# Tuning an antibody interface against BC_1012

The target is UPF0145 protein BC_1012 from Bacillus cereus.

Target sequence: MIVTTTSGIQGKEIIEYIDIVNGEAIMGANIVRDLFASVRDVVGGRAGSYESKLKEARDIAMDEMKELAKQKGANAIVGVDVDYEVVRDGMLMVAVSGTAVRI

Starting antibody Fv, numbered sequentially along each chain: VH: QVQLVQSGAEVKKPGSSVKVSCKASGGKYSSYAISWVRQAPGQGLEYLGEVDMDWELTNYNKKFKGRVTITADKSTSTAYMELSSLRSEDTAVYYCARSYSLGGFSWFGYEYWGQGTMVTVSS VL: DVVMTQSPLSLPVTLGQPASISCRSSQSLVDKNGIIFLNWFQQRPGQSPRRLIYKASIRSSGVPDRFSGSGSGTDFTLKISRVEAEDVGVYYCMQNLQKPTTFGQGTKLEIK

The predicted pose of the binder on its target:
């Protein structure tokens, strides 16, 4: 499945605009604490662990969005946007959205 | 893909303890929690608690008054649930279930379930 | 604890007919970002539970499209558009916004 931030795919016509699709992952307050701790030069793997967990959160959210698009009969997602938002109690949400289409 | 395999059935006497294991395998992500849910014969589902596998952070249902201990072994991708001071009303099937969890928060829970472990408490 | 109340608790249905199950929570299951922490599970006789719906309305992978979920706030509905023999079992709603995670009492669906 093609997933892109652009509104179209060069060389392909959009046959059908199906729906808006989303995915989310939520990072708990303990990840935020680990980020703060890594600024203090604690055990050397923590900063890398945060970056790895942020990437994993984004990838989980992307997979959710793709599965939803597949269920709706799409073969591509255009106009993809990734957003990061602080939610309650120091948690961070990674939200992805796009338009499921048929090409 | 993701598979949760639990330890086998147990028969226990009142007052003893039981420890059930749940080994997770498969899937492409390492950020998850294992939750424990039980079902007495002919009854509904009841949450016992959970453990975030990365941070080993736990949450317990206070209904059990400290009788539940949940642990994780990241190196084997295995979670354990121990229920102490067993009573006949603890006779149930014990399930493990998996949610994504990042930093001790799990969401959209229980996409994957173990096969269940029958624990029978009888004198 | 958030109390989850299902209705009906017993649901005899004729094959091919629709079925509808209600779930009410004692507190809103919608967070400040509009995300709904309501899930539906199916448990066939002798099997582990299987997740059908999450976020109140999104089908899990491999769930037939005859299953649909709706609702927000405190009132939620699971619908089966045409009941099939394999749909026999017990259905549970579950919230996971607040700890402890809590389930409804279950709705036993039977073919009459």

Every structure and outcome here comes from computational prediction, with none measured in an experiment.

## The central loop and its neighbors

Trial 1. What happens if we mutate G to H at heavy-chain position 104 and N to H at light-chain position 33?

Prediction: The pair is probably damaging, so the starting antibody remains the working design. The histidines reach target G28, M91, V87 and M93, but heavy-chain Y29 loses packing against target E56 and D63, which may outweigh those gains.

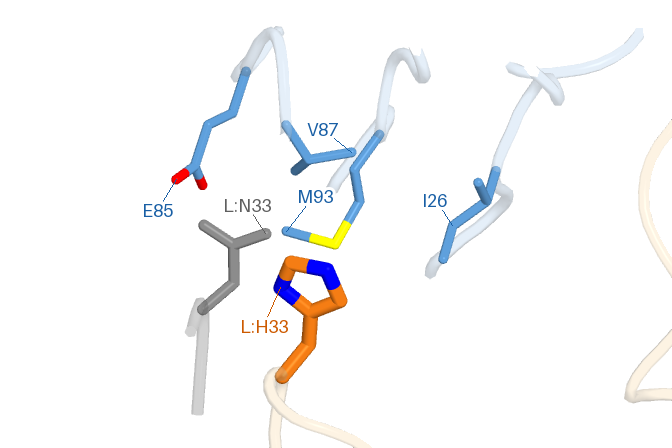
Light-chain N to H at position 33 near target V87 and M93, with the old side chain gray, the new orange and target residues blue. The close-ups each come from a single predicted structure, whose polar contacts are dashed; the text goes by what most predictions agree on, which may be fewer bonds.

Trial 2. What about heavy-chain S to P at position 106, with light-chain K to F at 32 and N to R at 33?

Prediction: These mutations are tolerated but not kept. Light-chain R33 forms a salt bridge with target E85, and light-chain F32 adds target R88 and M91. Meanwhile, heavy-chain Y29 and light-chain S61 lose some packing.

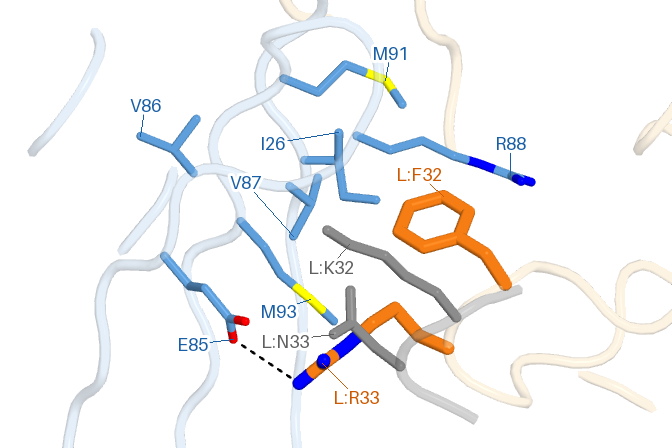
Light-chain K to F at 32 and N to R at 33, near target E85 and V87.

Trial 3. How do heavy-chain L to I at position 102 and G to D at 103 fare?

Prediction: The effect is neutral, and neither is retained. The aspartate hydrogen-bonds to target A29 and N30, but the isoleucine lacks leucine's backbone bond to target G28 and its packing against K53 and A57.

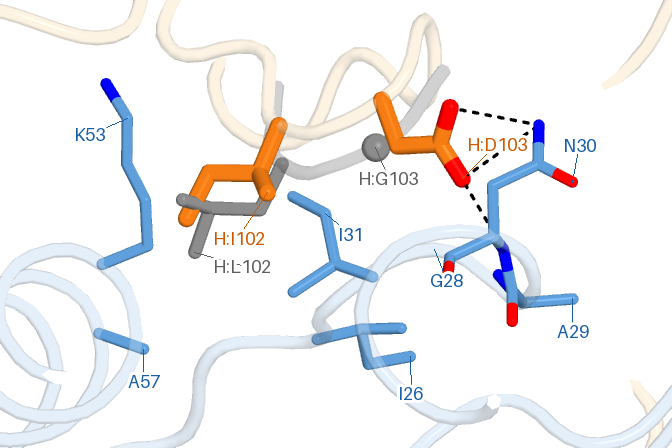
Heavy-chain L to I at 102 and G to D at 103, near target G28 and N30.

Trial 4. What follows from heavy-chain S to K at position 30, Y to R at 100 and L to V at 102, plus light-chain K to F at 32?

Prediction: This set is damaging and is discarded. Valine, shorter than leucine, keeps target M27 but loses I31, K53 and A57. The new lysine also forfeits serine's hydrogen bond to target K53. Either loss could contribute.

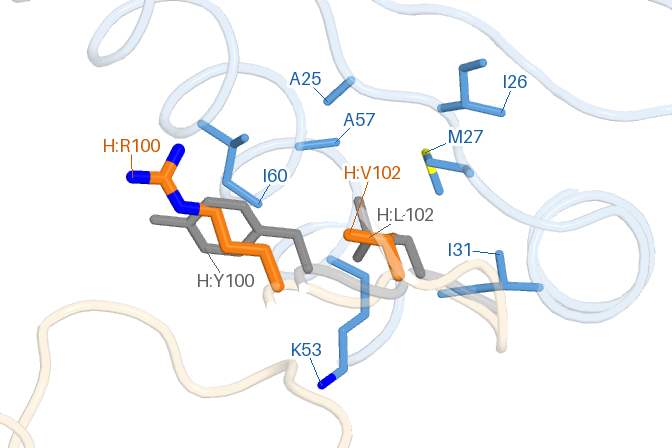
Heavy-chain L to V at 102 and Y to R at 100, near target M27 and I60.

Trial 5. What if the heavy chain takes S to D at position 30, L to I at 102, F to P at 105 and F to Q at 108?

Prediction: The combination is tolerated, leaving the working design unchanged. Isoleucine preserves leucine's contacts here. Proline gives up target I26 while glutamine gains a hydrogen bond to target E64, possibly an even trade.

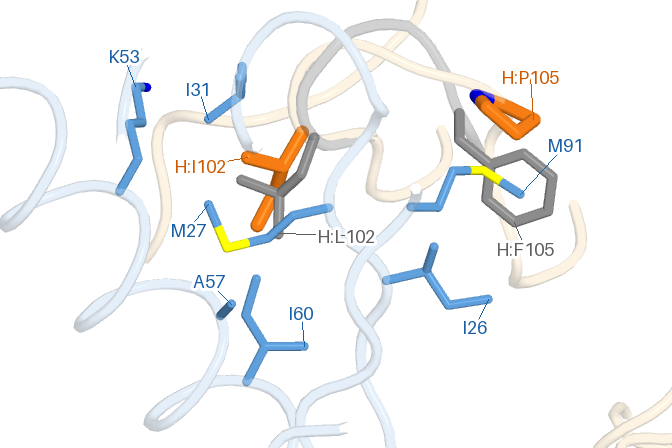
Heavy-chain L to I at 102 and F to P at 105, near target I26, M27 and M91.

## Along the target's acidic helix

Trial 6. How about heavy-chain Y to F at position 29, Y to L at 100 and L to I at 102, with light-chain I to F at 58?

Prediction: Slightly advantageous, this becomes the working design. Heavy-chain F29 keeps tyrosine's helix packing without its hydrogen bonds, and heavy-chain F108 joins L100 against target I60. With other contacts lost, the small gain has no clear source.

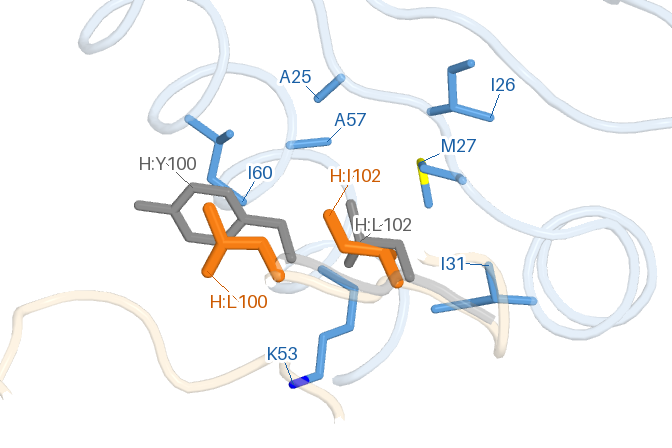
Heavy-chain L to I at 102 and Y to L at 100, near target A57 and I60.

Trial 7. What comes of heavy-chain F to R at position 108 and light-chain D to Y at 31?

Prediction: The pair is advantageous and joins the working design. Arginine exchanges packing on target I60 for a salt bridge with E64. Tyrosine rests against target R88, which aspartate only grazed, and hydrogen-bonds to its backbone. Both plausibly help.

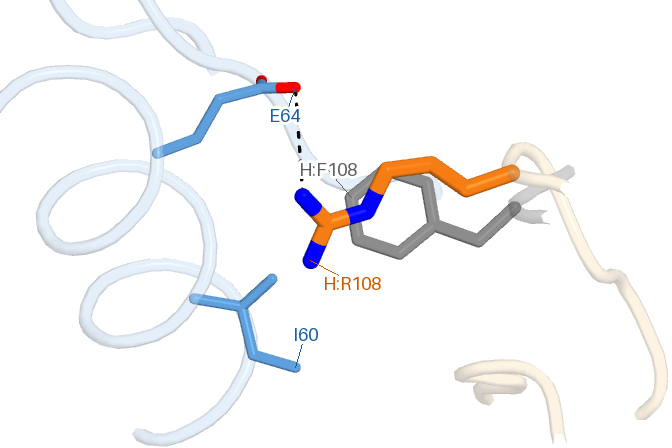
Heavy-chain F to R at 108, near target I60 and E64.

## The target's strands and the region around K53

Trial 8. What happens with heavy-chain D to S at position 54 and Y to F at 110, plus light-chain K to F at 32 and N to R at 33?

Prediction: The set is neutral and is not adopted. Serine loses the salt bridge to target K53, perhaps offset as light-chain R33 pairs with target E85 and light-chain F32 meets target V87.

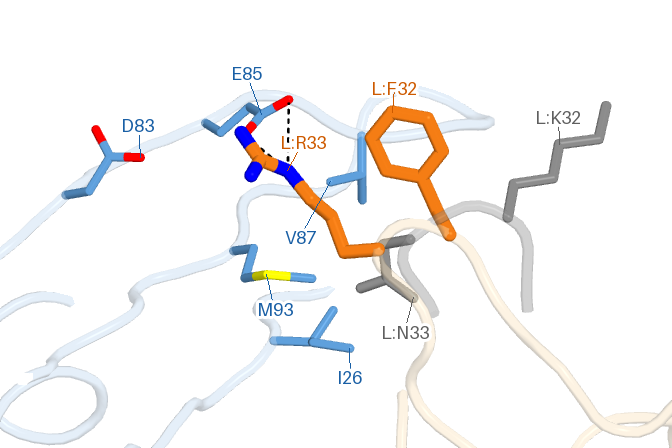
Light-chain N to R at 33 and K to F at 32, near target E85 and V87.

Trial 9. Does anything change with heavy-chain S to G at position 30 and L to V at 100, alongside light-chain Y to W at 31 and K to R at 55?

Prediction: They are tolerated, and the working design stands. Valine still touches target I60, and arginine preserves the salt bridges to target E24 and E64. Tryptophan trades target R88 for hydrophobic I26, V87 and M91.

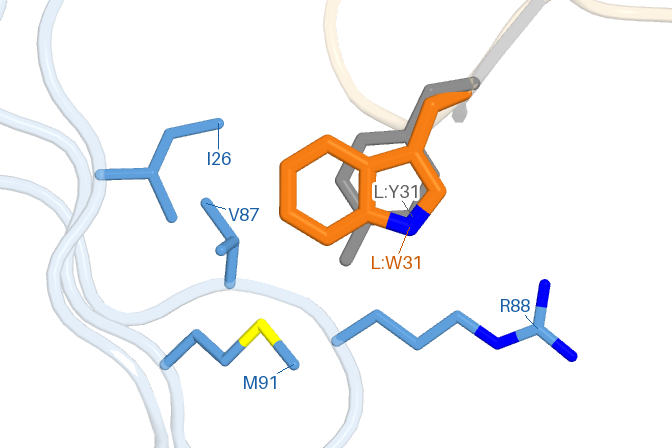
Light-chain Y to W at 31, near target I26, V87, R88 and M91.

Trial 10. What about heavy-chain D to S at position 54 and Y to F at 110, with light-chain K to F at 32?

Prediction: This combination is damaging and is dropped. The salt bridge to target K53 becomes a hydrogen bond. Only the absence of light-chain R33 separates this from trial 8, suggesting that the arginine compensates there.

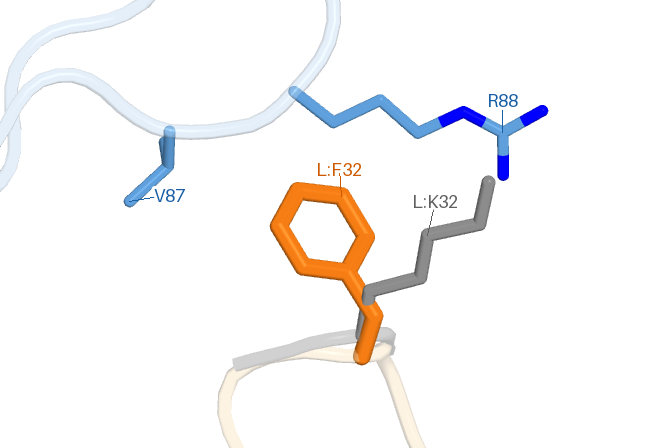
Light-chain K to F at 32, near target V87 and R88.

Trial 11. How do heavy-chain S to N at position 30 and W to N at 107 fare with light-chain R to S at 59?

Prediction: Together they are damaging, so none stays. Heavy-chain N107 lacks tryptophan's reach to target I60 and its bond to the E24 backbone. Heavy-chain R108 also loses its salt bridge, so the large ring may help position the loop.

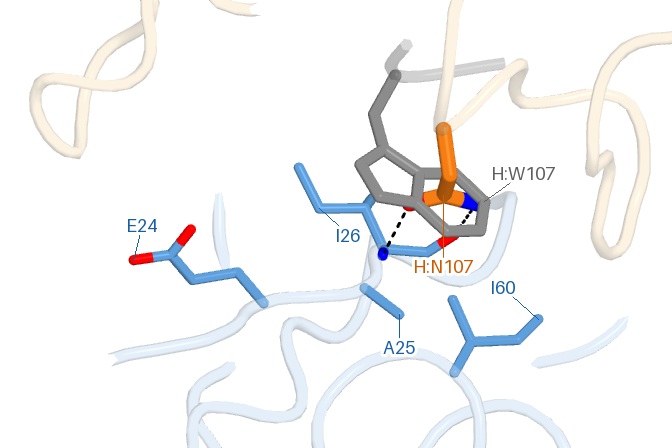
Heavy-chain W to N at 107, near target E24, I26 and I60.

Trial 12. What results from heavy-chain D to W at position 54 and light-chain S to N at 60?

Prediction: The pair is severely damaging and is rejected. Tryptophan removes the charge that paired with target K53, but the complex cannot be modelled reliably, so contacts cannot establish the cause.

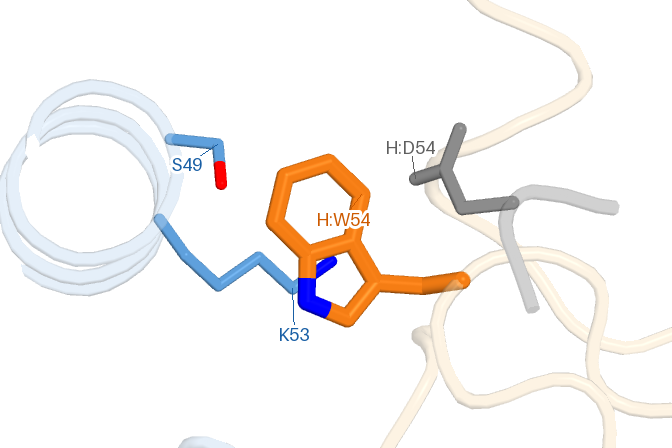
Heavy-chain D to W at 54, with target S49 and K53.

## Across the heavy-chain and light-chain loops

Trial 13. What if we combine heavy-chain I to L at position 102 and F to Y at 105 with light-chain Y to D at 31 and F to I at 58?

Prediction: The mutations are tolerated, though not carried forward. Both heavy-chain replacements keep similar packing. Light-chain D31 lets go of target R88, while new contacts from light-chain K32 and N33 may compensate.

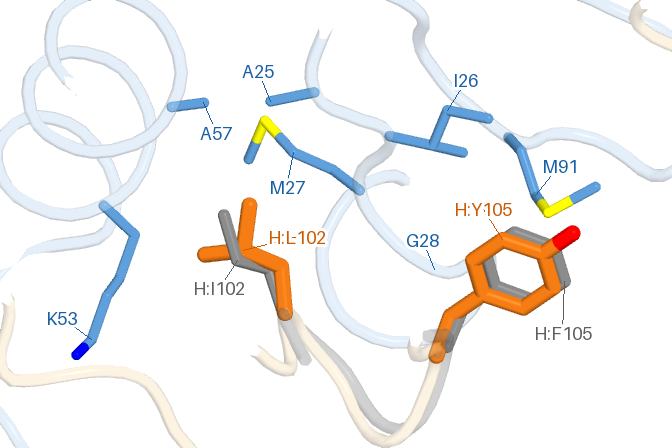
Heavy-chain I to L at 102 and F to Y at 105, near target I26, M27 and M91.

Trial 14. Where do heavy-chain D to Q at position 54, G to L at 103 and R to Y at 108 lead?

Prediction: The result is strongly damaging and is set aside. Salt bridges to target K53 and E64 both disappear. Leucine adds packing around target M27, I31 and Y50, apparently too little to replace them.

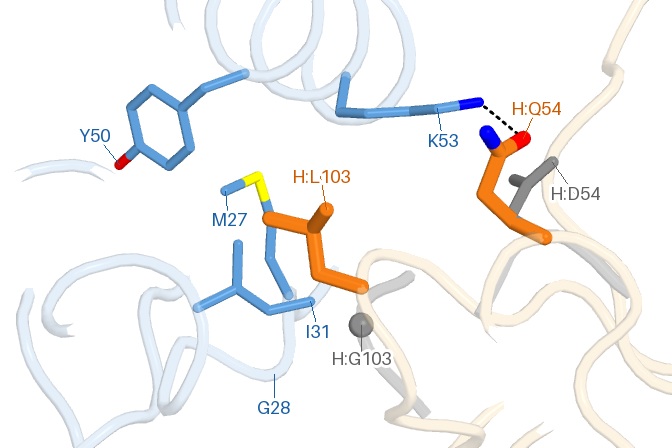
Heavy-chain G to L at 103 and D to Q at 54, near target I31, Y50 and K53.

Trial 15. What do heavy-chain F to Y at position 29 and light-chain N to R at 33 do?

Prediction: Their effect is neutral, and neither is kept. Arginine pairs with target D83 and E85, and the new tyrosine hydrogen-bonds to target D63. However, light-chain Y31 loses its bond to target R88, and light-chain I35 leaves target I26.

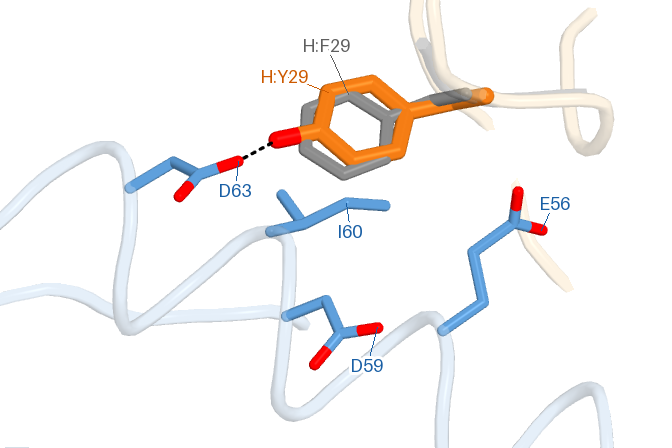
Heavy-chain F to Y at 29, near target E56, D59, I60 and D63.

Trial 16. How about heavy-chain F to Y at position 29 and I to V at 102, plus light-chain Y to N at 31?

Prediction: This set is damaging, so the working design holds. Valine falls short of target I31 and A57, as in trial 4, and asparagine loses target R88. Reduced packing is a plausible cause.

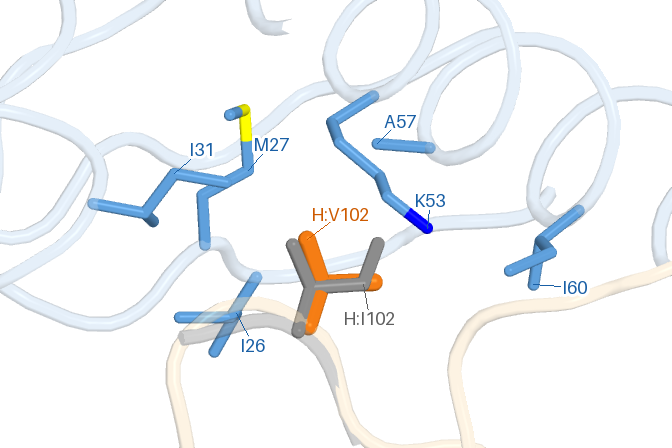
Heavy-chain I to V at 102, near target M27, I31 and A57.

Trial 17. What happens with heavy-chain S to P at position 106, plus light-chain K to F at 32 and N to R at 33?

Prediction: The trio is advantageous and is kept. Phenylalanine packs against target E85, V87 and M93, where lysine had no stable contact, and arginine adds salt bridges to target D83 and E85. Proline makes no lasting contact. These same mutations are neutral in trial 2, so their value appears to depend on those adopted since.

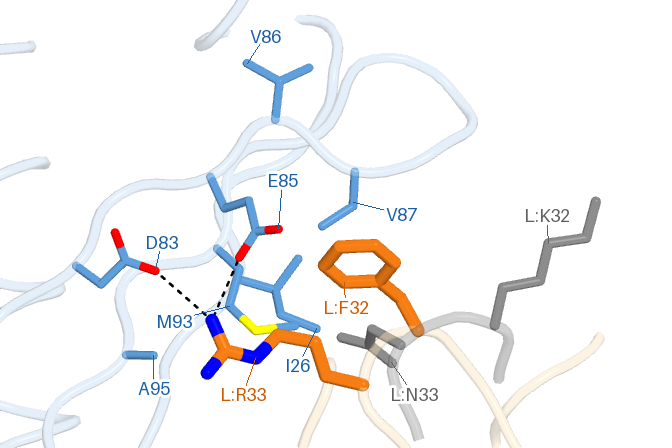
Light-chain N to R at 33 and K to F at 32, near target D83, E85, V87 and M93.

## The whole interface

The best design combines trials 6, 7 and 17 and is predicted to be strongly advantageous over the start.

Final sequence: VH: QVQLVQSGAEVKKPGSSVKVSCKASGGKFSSYAISWVRQAPGQGLEYLGEVDMDWELTNYNKKFKGRVTITADKSTSTAYMELSSLRSEDTAVYYCARSLSIGGFPWRGYEYWGQGTMVTVSS VL: DVVMTQSPLSLPVTLGQPASISCRSSQSLVYFRGIIFLNWFQQRPGQSPRRLIYKASFRSSGVPDRFSGSGSGTDFTLKISRVEAEDVGVYYCMQNLQKPTTFGQGTKLEIK

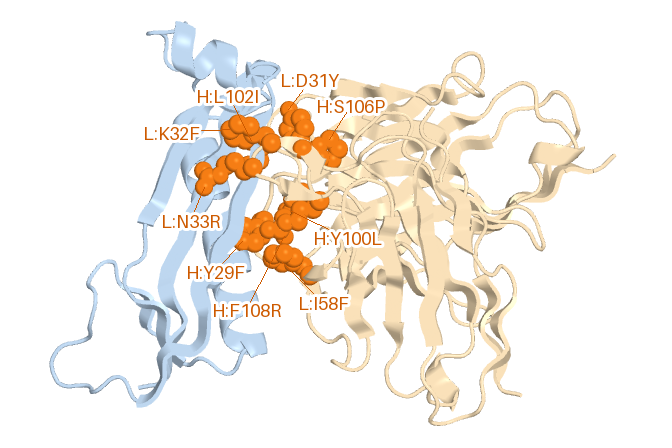
The final complex, with the target pale blue, the binder pale orange and side chains that differ from the start as orange spheres.

The predictions favor a hydrophobic center: heavy-chain isoleucine or leucine at 102 against target M27 and A57, with aromatic heavy-chain F105 and W107 over target I26. Heavy-chain F29 and L100 cover target I60.

Around this center, they favor complementary charges: heavy-chain D54 for target K53, heavy-chain R108 and light-chain K55 for target E64, and light-chain R33 for target D83 and E85. Aromatics at light-chain 31 and 32 suit the strand surface around target V87, R88 and M91.

The predictions argue against shrinking heavy-chain 102 to valine or 107 to asparagine, and against giving up the charges at heavy-chain 54 and 108. These preferences come from grouped mutations, so each needs judging alongside its neighbors.